The target is a galectin from alligator, possibly a single domain of the full protein; the binder is a 71-residue miniprotein.

Target sequence: MALKSVTGVTAPCALVFHDLSPPCTGVRIQGSVPCDCQRFSVDFCCGEETNRDVAFHFNPRFDQNTVVCNSFQNQKWQSEQTKAENPFSHETCFQLDFSITDEHFEVLVNNEVFERFRHRIPLCHVKVLEVGPKVDIHKIEFF

Starting binder sequence: MTLKFLDENGNEINSKEAVELSISGKTVFAYDEDEGIFFYAVAKRIKENEYLLQIFFDGEIVASIREILEN

Predicted complex (target, then binder):
Amino acid sequence: MALKSVTGVTAPCALVFHDLSPPCTGVRIQGSVPCDCQRFSVDFCCGEETNRDVAFHFNPRFDQNTVVCNSFQNQKWQSEQTKAENPFSHETCFQLDFSITDEHFEVLVNNEVFERFRHRIPLCHVKVLEVGPKVDIHKIEFF
Amino acid sequence: MTLKFLDENGNEINSKEAVELSISGKTVFAYDEDEGIFFYAVAKRIKENEYLLQIFFDGEIVASIREILEN
């Protein structure tokens, strides 16, 4: 019995999803960003433990007008991939899609491709989706 | 499964409310809108401000949500 979607989840939160391996090809988050939120992140984590690896850290930063993407491996952040724009607006509903291919995470914001992040950690190790700290989550879907 | 959370009276609640109610000893449900099935949801504390909301079907955990309740 596989989780396809959930509503009513509050950030900060973590969802364990053992089904992101094929044929699961993506995650959709519908939500909004509170006006007092300076940064939020969506993390694709390789476990629930404190020192777990993070395959993909997606981090919009309103205070810098950037989006930082990175991975966390062996208790260390790796090379940042930074885009000098932030497609999110405070108090505005968004649709955030992570389309997962053999080569990368493809990030779409409101149905427009925003960024691609090449896999650094095999996708089969990803088990947990973390979202926070301040995001109003309306719905999370798994494809 | 397409899940949402309900209190013991069937009122829709969010996951933070579900954790708070479960910790206080009240019954909470996850409702599968696809099949029209109710699941028991039970919260337990895993760290000082972290709780695990576990959703049960036939004695087995079918989904888990970790919530952090500090501001």

The structures described here are computed, and so is every verdict on binding; nothing has been measured.

## Variant 1: isoleucine 65 to leucine

Once isoleucine 65 is swapped to leucine, affinity is predicted to be about unchanged. The residue sits on strand 5 of the binder, where isoleucine packs against Val9 and Leu15 of the target. Leucine's own placement is not predicted with confidence, so its contacts cannot be compared. The two side chains are similar in size and equally greasy, which probably explains the small effect. The swap is not kept, and the starting design remains the current lead.

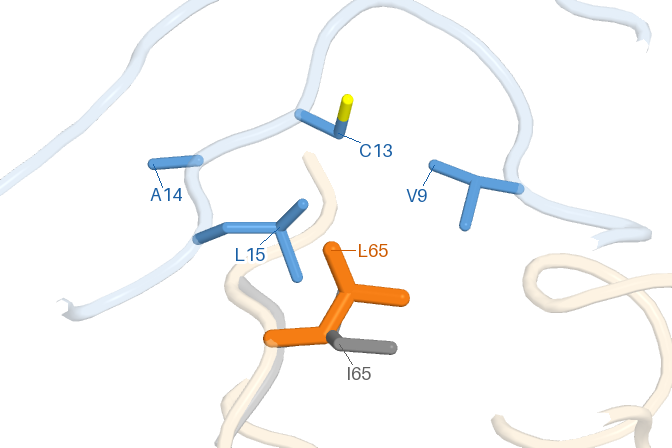
Isoleucine 65 to leucine, with the old side chain in gray, the new one in orange and target residues Val9, Cys13, Ala14 and Leu15 in blue. Only one of the repeated predictions is pictured each time, with dashes for its possible hydrogen bonds; a bond that most other predictions lack is treated as absent in the text.

## Variant 2: threonine 2 to serine

With threonine 2 swapped to serine, this binder is predicted to bind more strongly than the current lead. Position 2 lies on strand 1, at the edge facing the target's first residues. Threonine hydrogen-bonds to the target's Ser5, and serine makes the same bond. Serine is the smaller of the two and keeps the hydroxyl, but the contacts themselves do not account for the gain. Serine 2 is carried forward in the new lead.

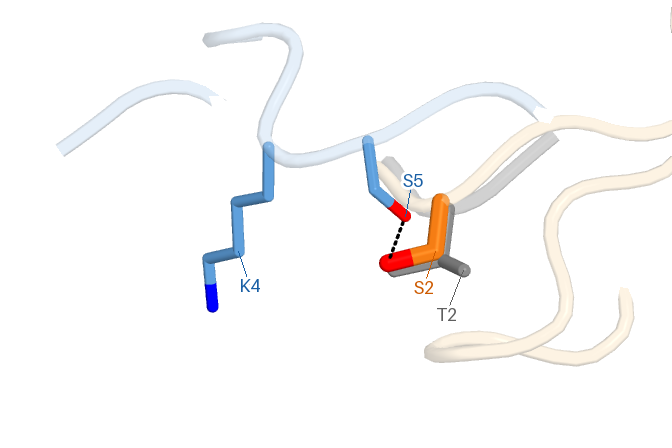
Threonine 2 to serine, beside target residues Lys4 and Ser5.

## Variant 3: leucine 3 to tyrosine and isoleucine 68 to asparagine

Under this double variant, interaction with the target is predicted to be strongly disfavoured. In the current lead, the binder's Leu3, on strand 1, packs against the target's own Leu3, and its backbone pairs with Ser5 and Thr7. Ile68, on strand 5, packs against the target's Pro12. Neither new side chain settles into a trustworthy position. Both swaps bring polar groups to places held by greasy side chains, a likely source of trouble, though the pair cannot show which swap does the harm. Neither is kept.

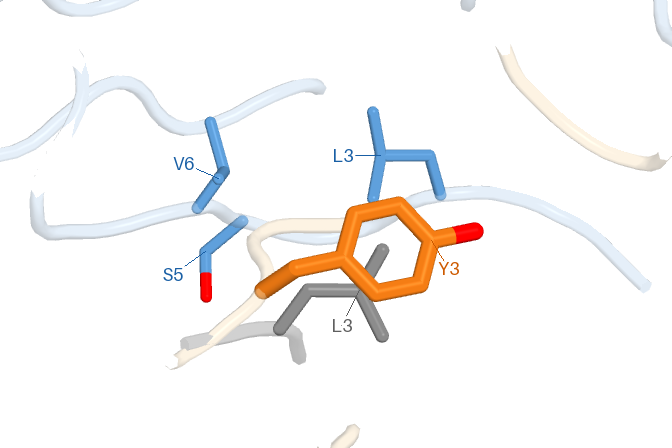
Leucine 3 to tyrosine, laid onto the earlier design's pose, near target residues Leu3, Ser5 and Val6.

## Variant 4: methionine 1 to tryptophan and phenylalanine 57 to aspartate

Once these two swaps are in the sequence, affinity is predicted to be lower. The binder's Met1, on strand 1, packs against the target's Met1 and Leu3, while its backbone hydrogen-bonds with Ala2, Lys4 and Ser5. Phe57, on strand 4, also packs against the target's Met1. The new residues have no reliable predicted placement. Aspartate puts a negative charge where an aromatic ring met a greasy side chain, which probably costs packing; the part played by tryptophan cannot be separated out. The lead stays as it was.

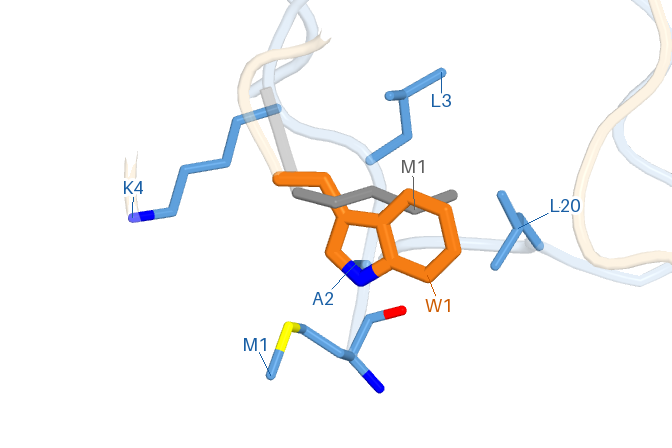
Methionine 1 to tryptophan, near target residues Met1, Ala2, Leu3, Lys4 and Leu20.

## Variant 5: isoleucine 68 to threonine

With isoleucine 68 swapped to threonine, this binder is predicted to bind about as strongly as the current lead. On strand 5, isoleucine packs against the target's Pro12, and threonine does the same. Threonine is smaller and more polar, yet it still has a methyl group to offer the proline, which may be why little changes. Isoleucine 68 stays in the lead.

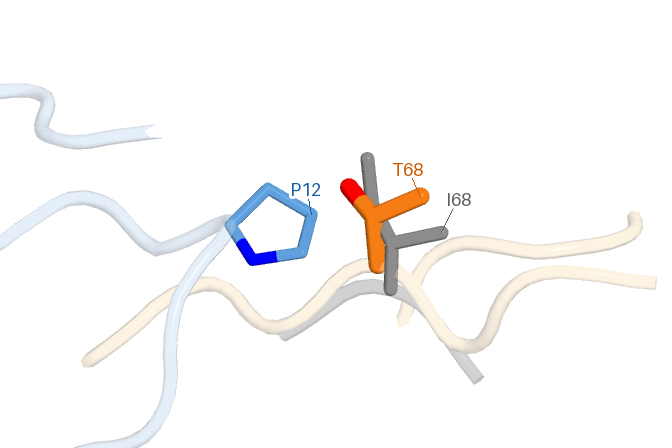
Isoleucine 68 to threonine, beside target residue Pro12.

## Variant 6: arginine 66 to proline

Under the arginine 66 to proline variant, interaction with the target is predicted to be strongly disfavoured. Arg66 is a busy residue in the middle of strand 5. Its backbone pairs with the target's Ala14, its side chain packs there too, and it forms a salt bridge with Glu130 and a hydrogen bond to the backbone of Glu48. Proline has no confidently predicted placement. It carries no charge, so it cannot replace the salt bridge, and that loss plausibly accounts for part of the drop. Arginine 66 is retained.

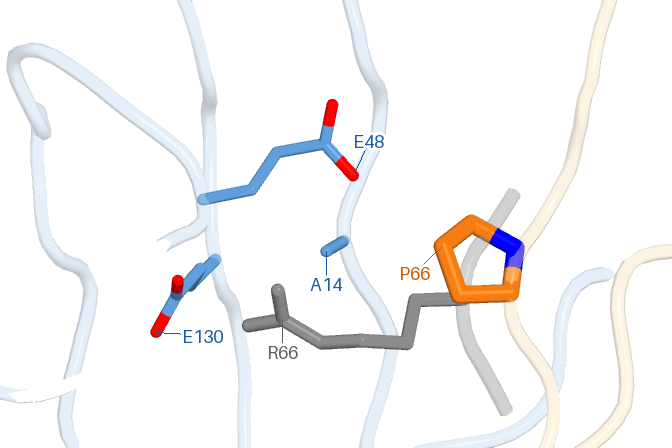
Arginine 66 to proline, near target residues Ala14, Glu48 and Glu130.

## Variant 7: serine 2 to asparagine and glutamate 67 to glutamine

Once both swaps are in the sequence, affinity is predicted to be higher. Asparagine 2 keeps the hydrogen bond to the target's Ser5. On strand 5, glutamate 67 hydrogen-bonds to the Thr10 side chain; glutamine 67 instead bonds to the backbone of Thr10 and packs against that residue. Elsewhere, Arg66 now packs against the target's Glu48 and the backbone of Ile68 bonds with Pro12, while Phe5 loses its packing on Gly8, and Asn14 and Ser15 each lose a contact with Thr10. Glutamine can do this without a negative charge, which may help, but the gain belongs to the pair. Both swaps are carried forward.

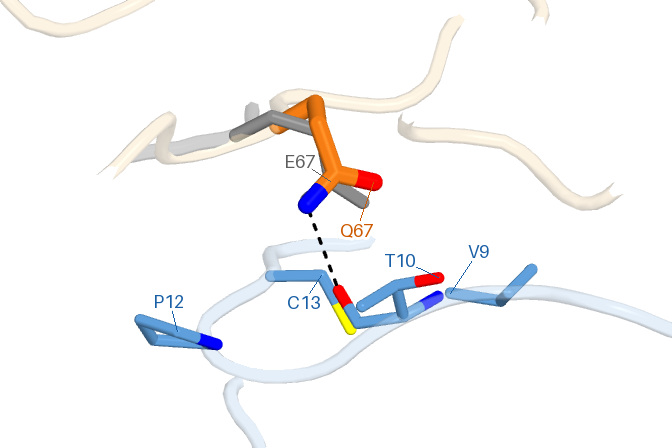
Glutamate 67 to glutamine, near target residues Val9, Thr10, Pro12 and Cys13.

## Variant 8: isoleucine 68 to threonine

With isoleucine 68 swapped to threonine, now alongside asparagine 2 and glutamine 67, this binder is predicted to bind more strongly than the current lead. Both side chains pack against the target's Pro12, and both residues pair with it through the backbone. The changes lie around them: Phe5 packs on Gly8 again, Asn14 returns to Thr10, and the backbone of Ser64 bonds with Val16, while Lys16 and Gln67 give up packing on Thr10. The same swap is neutral in the earlier lead, so its value appears to depend on the surrounding sequence. Threonine 68 joins the lead.

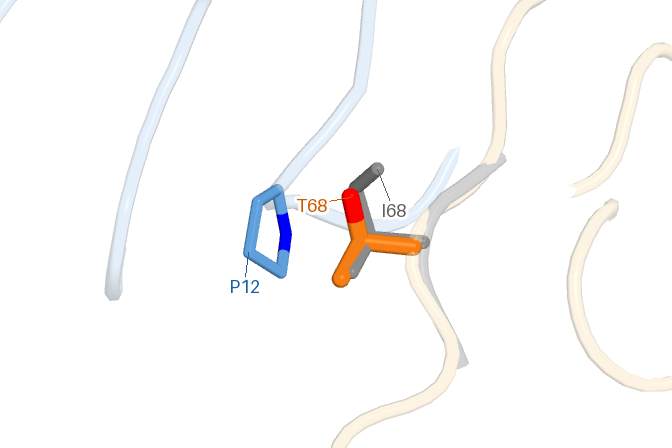
Isoleucine 68 to threonine in the later lead, beside target residue Pro12.

## Variant 9: phenylalanine 5 to tyrosine

Under the phenylalanine 5 to tyrosine variant, interaction with the target is predicted to be strongly disfavoured. Phe5, on strand 1, packs against the target's Val6 and Gly8. Tyrosine still packs on Val6 but loses Gly8. Nearby, Asn14 leaves Thr10, Ile65 leaves Val9, and Gln67 trades its hydrogen bond to the Thr10 side chain for packing; Lys16 also gains packing there. The added hydroxyl is probably unwelcome in a contact made by greasy surfaces. Phenylalanine 5 stays.

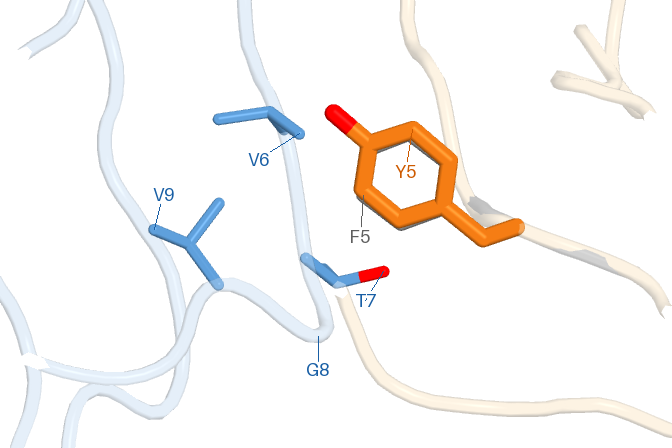
Phenylalanine 5 to tyrosine, near target residues Val6, Thr7, Gly8 and Val9.

## Variant 10: lysine 4 to phenylalanine and serine 64 to alanine

Once this pair is in the sequence, affinity is predicted to be about unchanged. Lys4, on strand 1, only grazes the target's Thr7, and phenylalanine does no more. On strand 5, Ser64 pairs with Val16 through its backbone and hydrogen-bonds to His18. Alanine keeps the backbone pairing and packs on Val16, but has no hydroxyl with which to reach His18. Around them, Phe5 loses Gly8, Asn14 loses Thr10, and Gln67 exchanges a hydrogen bond to Thr10 for packing. These gains and losses may roughly cancel. Neither swap is kept.

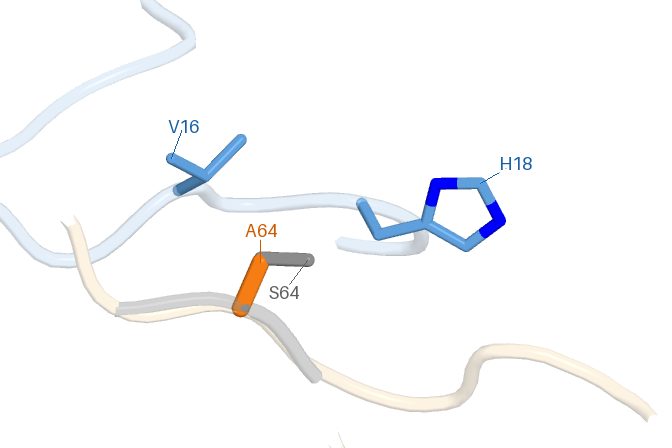
Serine 64 to alanine, beside target residues Val16 and His18.

## Variant 11: glutamine 67 to tyrosine

With glutamine 67 swapped to tyrosine, this binder is predicted to bind more weakly than the current lead. Glutamine hydrogen-bonds to the Thr10 side chain and to the backbones of Thr10 and Pro12. Tyrosine keeps only a bond to the backbone of Thr10, though it packs broadly against Thr10, Pro12 and Cys13. Meanwhile Phe5 loses Gly8, Ile65 loses Val9 and Thr68 loses its backbone bond with Pro12, while Lys16 gains packing on Thr10. The bulky ring seems to win surface at the expense of hydrogen bonds and neighbouring contacts. Glutamine 67 is retained.

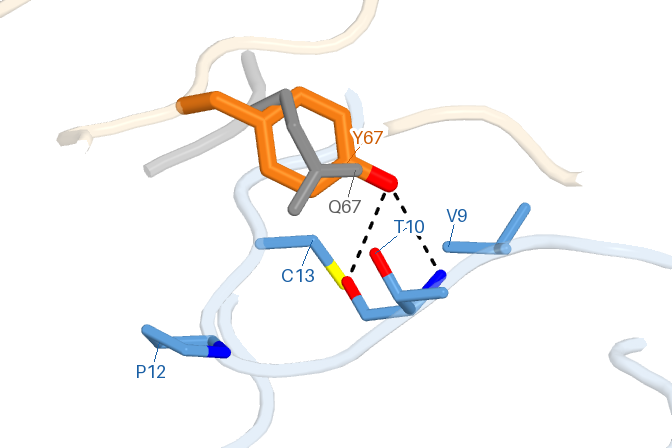
Glutamine 67 to tyrosine, near target residues Val9, Thr10, Pro12 and Cys13.

## Variant 12: asparagine 11 to lysine and isoleucine 23 to leucine

Under this double variant, interaction with the target is predicted to be favoured. Position 11 is in a loop and position 23 in helix 1, and neither has a lasting contact with the target before or after the change. The interface therefore does not explain the improvement. An effect on the binder's own fold is possible but not shown, and the credit cannot be divided between the two. Lysine 11 and leucine 23 both enter the lead.

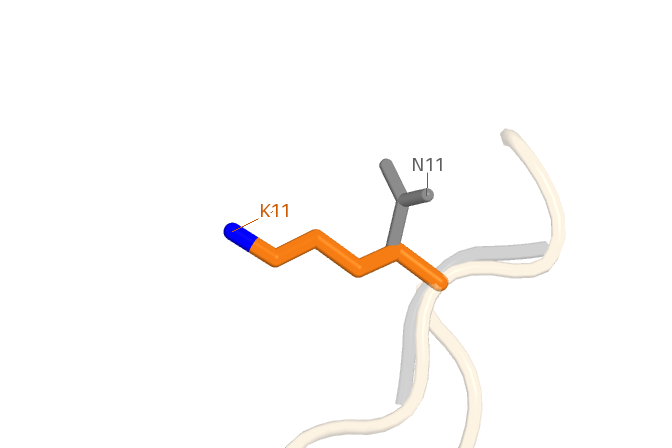
Asparagine 11 to lysine, with no target residue close enough to be drawn.

## Variant 13: asparagine 14 to histidine and valine 62 to leucine

Once these swaps are in the sequence, affinity is predicted to be much lower. Asn14, in the loop before helix 1, packs against the target's Gly8 and Thr10; histidine keeps Gly8 but loses Thr10. Val62, on strand 5, has no steady contact, and leucine merely brushes Met1 and Leu20. Further off, Ser15 and Gln67 lose hydrogen bonds to Thr10, and Phe57 loses its packing on Met1, while Lys16 and Gln67 gain packing on Thr10. The larger side chains may disturb their surroundings, but the share of each is unknown. The lead is unchanged.

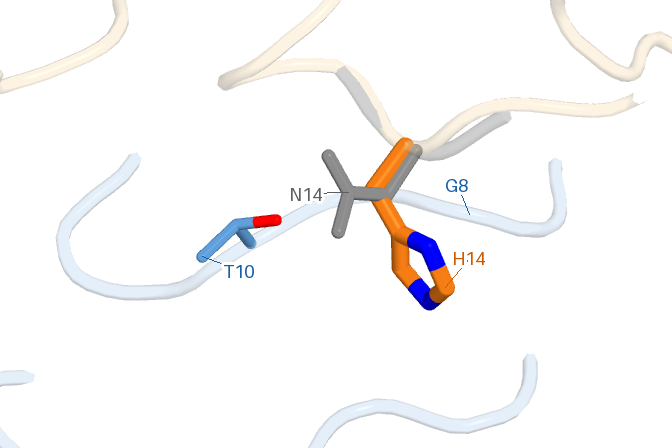
Asparagine 14 to histidine, beside target residues Gly8 and Thr10.

## Variant 14: asparagine 14 to serine and lysine 16 to arginine

With both swaps made, this binder is predicted to bind about as strongly as the current lead. Serine 14 is smaller than asparagine and touches Gly8 and Thr10 only lightly. At position 16, in helix 1, lysine has a passing contact with Thr10, whereas arginine packs against it and its backbone hydrogen-bonds to the same residue. A weaker contact at one position may be balanced by a stronger one at the other. Asparagine 14 and lysine 16 remain.

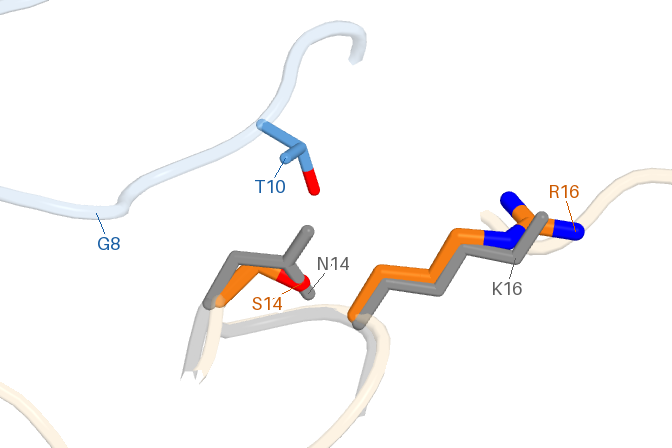
Asparagine 14 to serine and lysine 16 to arginine, beside target residues Gly8 and Thr10.

## Variant 15: leucine 3 to asparagine

Under the leucine 3 to asparagine variant, interaction with the target is predicted to be strongly disfavoured. The binder's Leu3 meets the target's Leu3 and pairs through its backbone with Ser5 and Thr7. Asparagine has no dependable predicted placement. Its polar side chain is a poor substitute for leucine against another leucine, which probably accounts for much of the loss. Here the swap stands alone, so the penalty belongs to position 3. Leucine 3 stays in the lead.

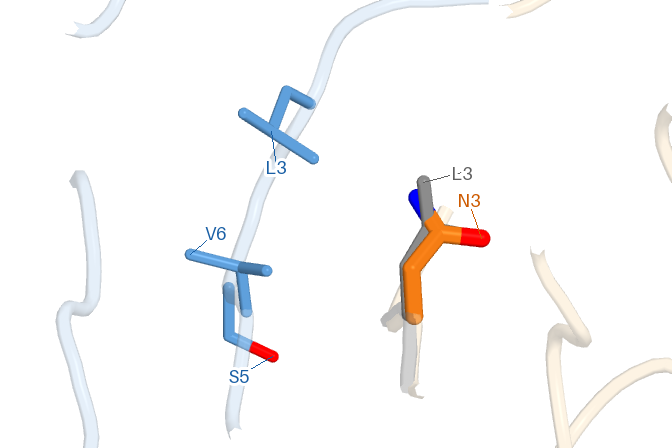
Leucine 3 to asparagine, near target residues Leu3, Ser5 and Val6.

## Variant 16: asparagine 2 to threonine and leucine 3 to phenylalanine

Once this pair is in the sequence, affinity is predicted to be much lower. Threonine 2 has only light contact with the target's Lys4 and Ser5, in place of asparagine's hydrogen bond to Ser5. Phenylalanine 3 keeps the backbone pairing with Ser5 and Thr7 and packs on both Leu3 and Val6, more greasy contact than leucine has. The lost hydrogen bond may contribute, but the contacts do not fully explain so large a drop, and the two swaps cannot be told apart. Neither is kept.

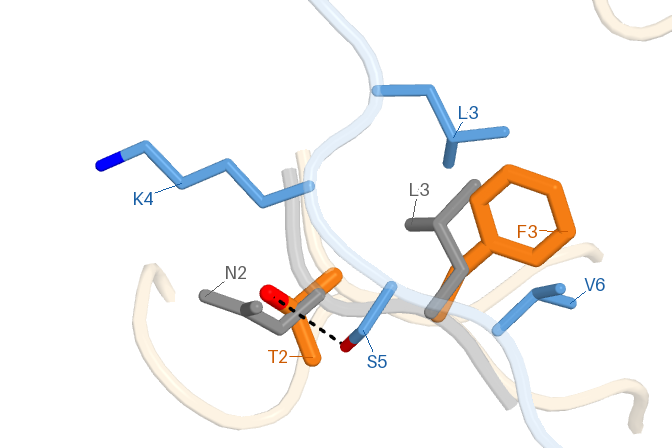
Asparagine 2 to threonine and leucine 3 to phenylalanine, near target residues Leu3, Lys4, Ser5 and Val6.

## Variant 17: asparagine 2 to glutamine

With asparagine 2 swapped to glutamine, this binder is predicted to bind more weakly than the current lead. Glutamine carries the same amide group on a longer side chain, yet the hydrogen bond to the target's Ser5 gives way to slight contact with Lys4 and Ser5. The binder's Asp34 gains a salt bridge with the target's Lys4, which evidently does not make up the difference in the prediction. The extra length is the likely problem. Asparagine 2 is retained.

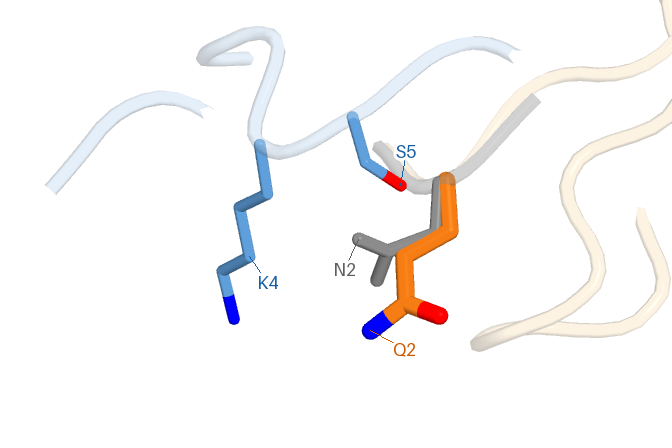
Asparagine 2 to glutamine, beside target residues Lys4 and Ser5.

## Variant 18: lysine 4 to glutamate

Under the lysine 4 to glutamate variant, interaction with the target is predicted to be largely unaffected. The swap reverses the charge on a strand 1 side chain, but both residues only skim the target's Thr7. With so little contact at stake, a small effect is unsurprising. Lysine 4 stays in the lead.

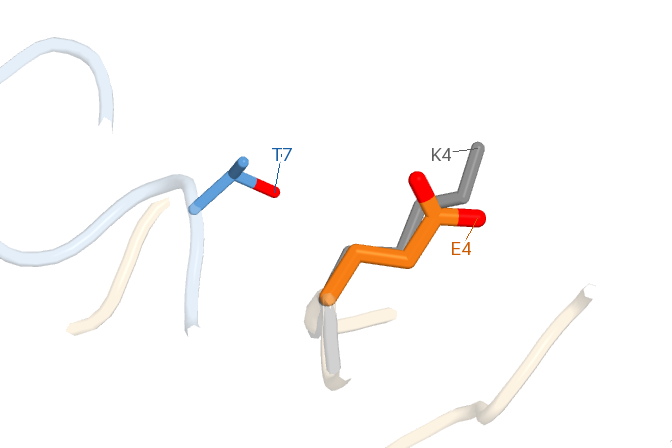
Lysine 4 to glutamate, beside target residue Thr7.

## Variant 19: serine 15 to tyrosine

Once serine 15 is swapped to tyrosine, affinity is predicted to be much lower. Ser15 sits at the start of helix 1, where its backbone pairs with the target's Gly8 and its side chain hydrogen-bonds to Thr10, both to the side chain and to the backbone. Tyrosine also has a hydroxyl, but on a far bulkier side chain, and its placement is not predicted with confidence. Its size is the probable obstacle. Serine 15 is kept.

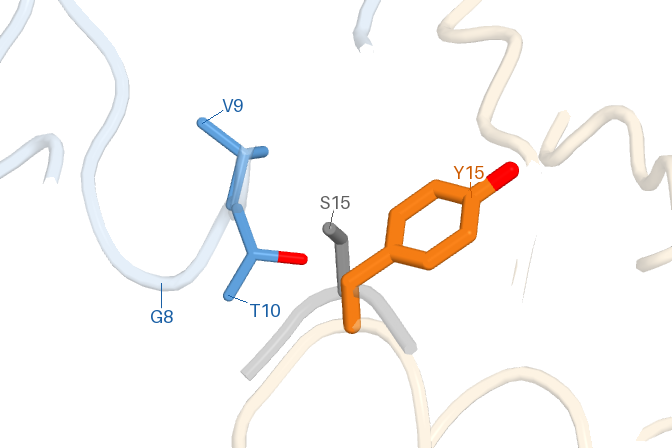
Serine 15 to tyrosine, near target residues Gly8, Val9 and Thr10.

## Final design

The best design overall is the lead set by variant 12. It carries asparagine 2, lysine 11, leucine 23, glutamine 67 and threonine 68, and is predicted to bind far more strongly than the starting design.

Final binder sequence: MNLKFLDENGKEINSKEAVELSLSGKTVFAYDEDEGIFFYAVAKRIKENEYLLQIFFDGEIVASIRQTLEN

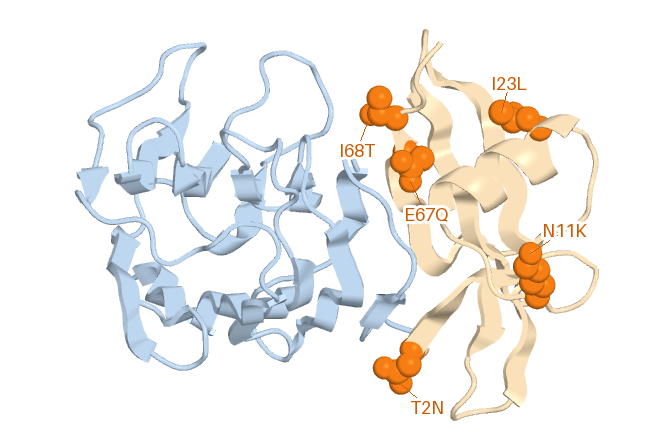
The whole final complex, with the target in pale blue, the binder in pale orange and the side chains that differ from the start as orange spheres.

## What this target wants from a binder

The predictions favor a binder that lines up two edge strands with the target and keeps its side chains modest in size. On strand 1, position 3 calls for leucine: asparagine alone is heavily penalized, and tyrosine and phenylalanine fare badly in pairs. Position 5 favors phenylalanine without an added hydroxyl. Position 2 suits a short polar side chain that reaches Ser5; serine improves on threonine, asparagine does well alongside glutamine 67, and the longer glutamine is worse. Position 4 tolerates a change of charge and seems to matter little.

On strand 5, arginine 66 answers the target's acidic Glu48 and Glu130, and proline there is very costly. Position 67 favors glutamine over tyrosine, with its advantage over glutamate seen only in a pair. Position 68 accepts isoleucine or threonine against Pro12, with threonine better in the later background. Position 65 needs a greasy side chain, and leucine does about as well as isoleucine.

Where helix 1 begins, serine 15 is small and well bonded to Thr10, and tyrosine is strongly disfavoured. Asparagine 14 is best left alone or kept small, though both tests there involve a second swap. Methionine 1 and phenylalanine 57 appear worth keeping, with the same caution. The main things to avoid are polar groups against the target's greasy first strand, bulk near Thr10 and the loss of arginine 66. Finally, the gain from positions 11 and 23 is a reminder that a prediction can improve for reasons the interface does not show.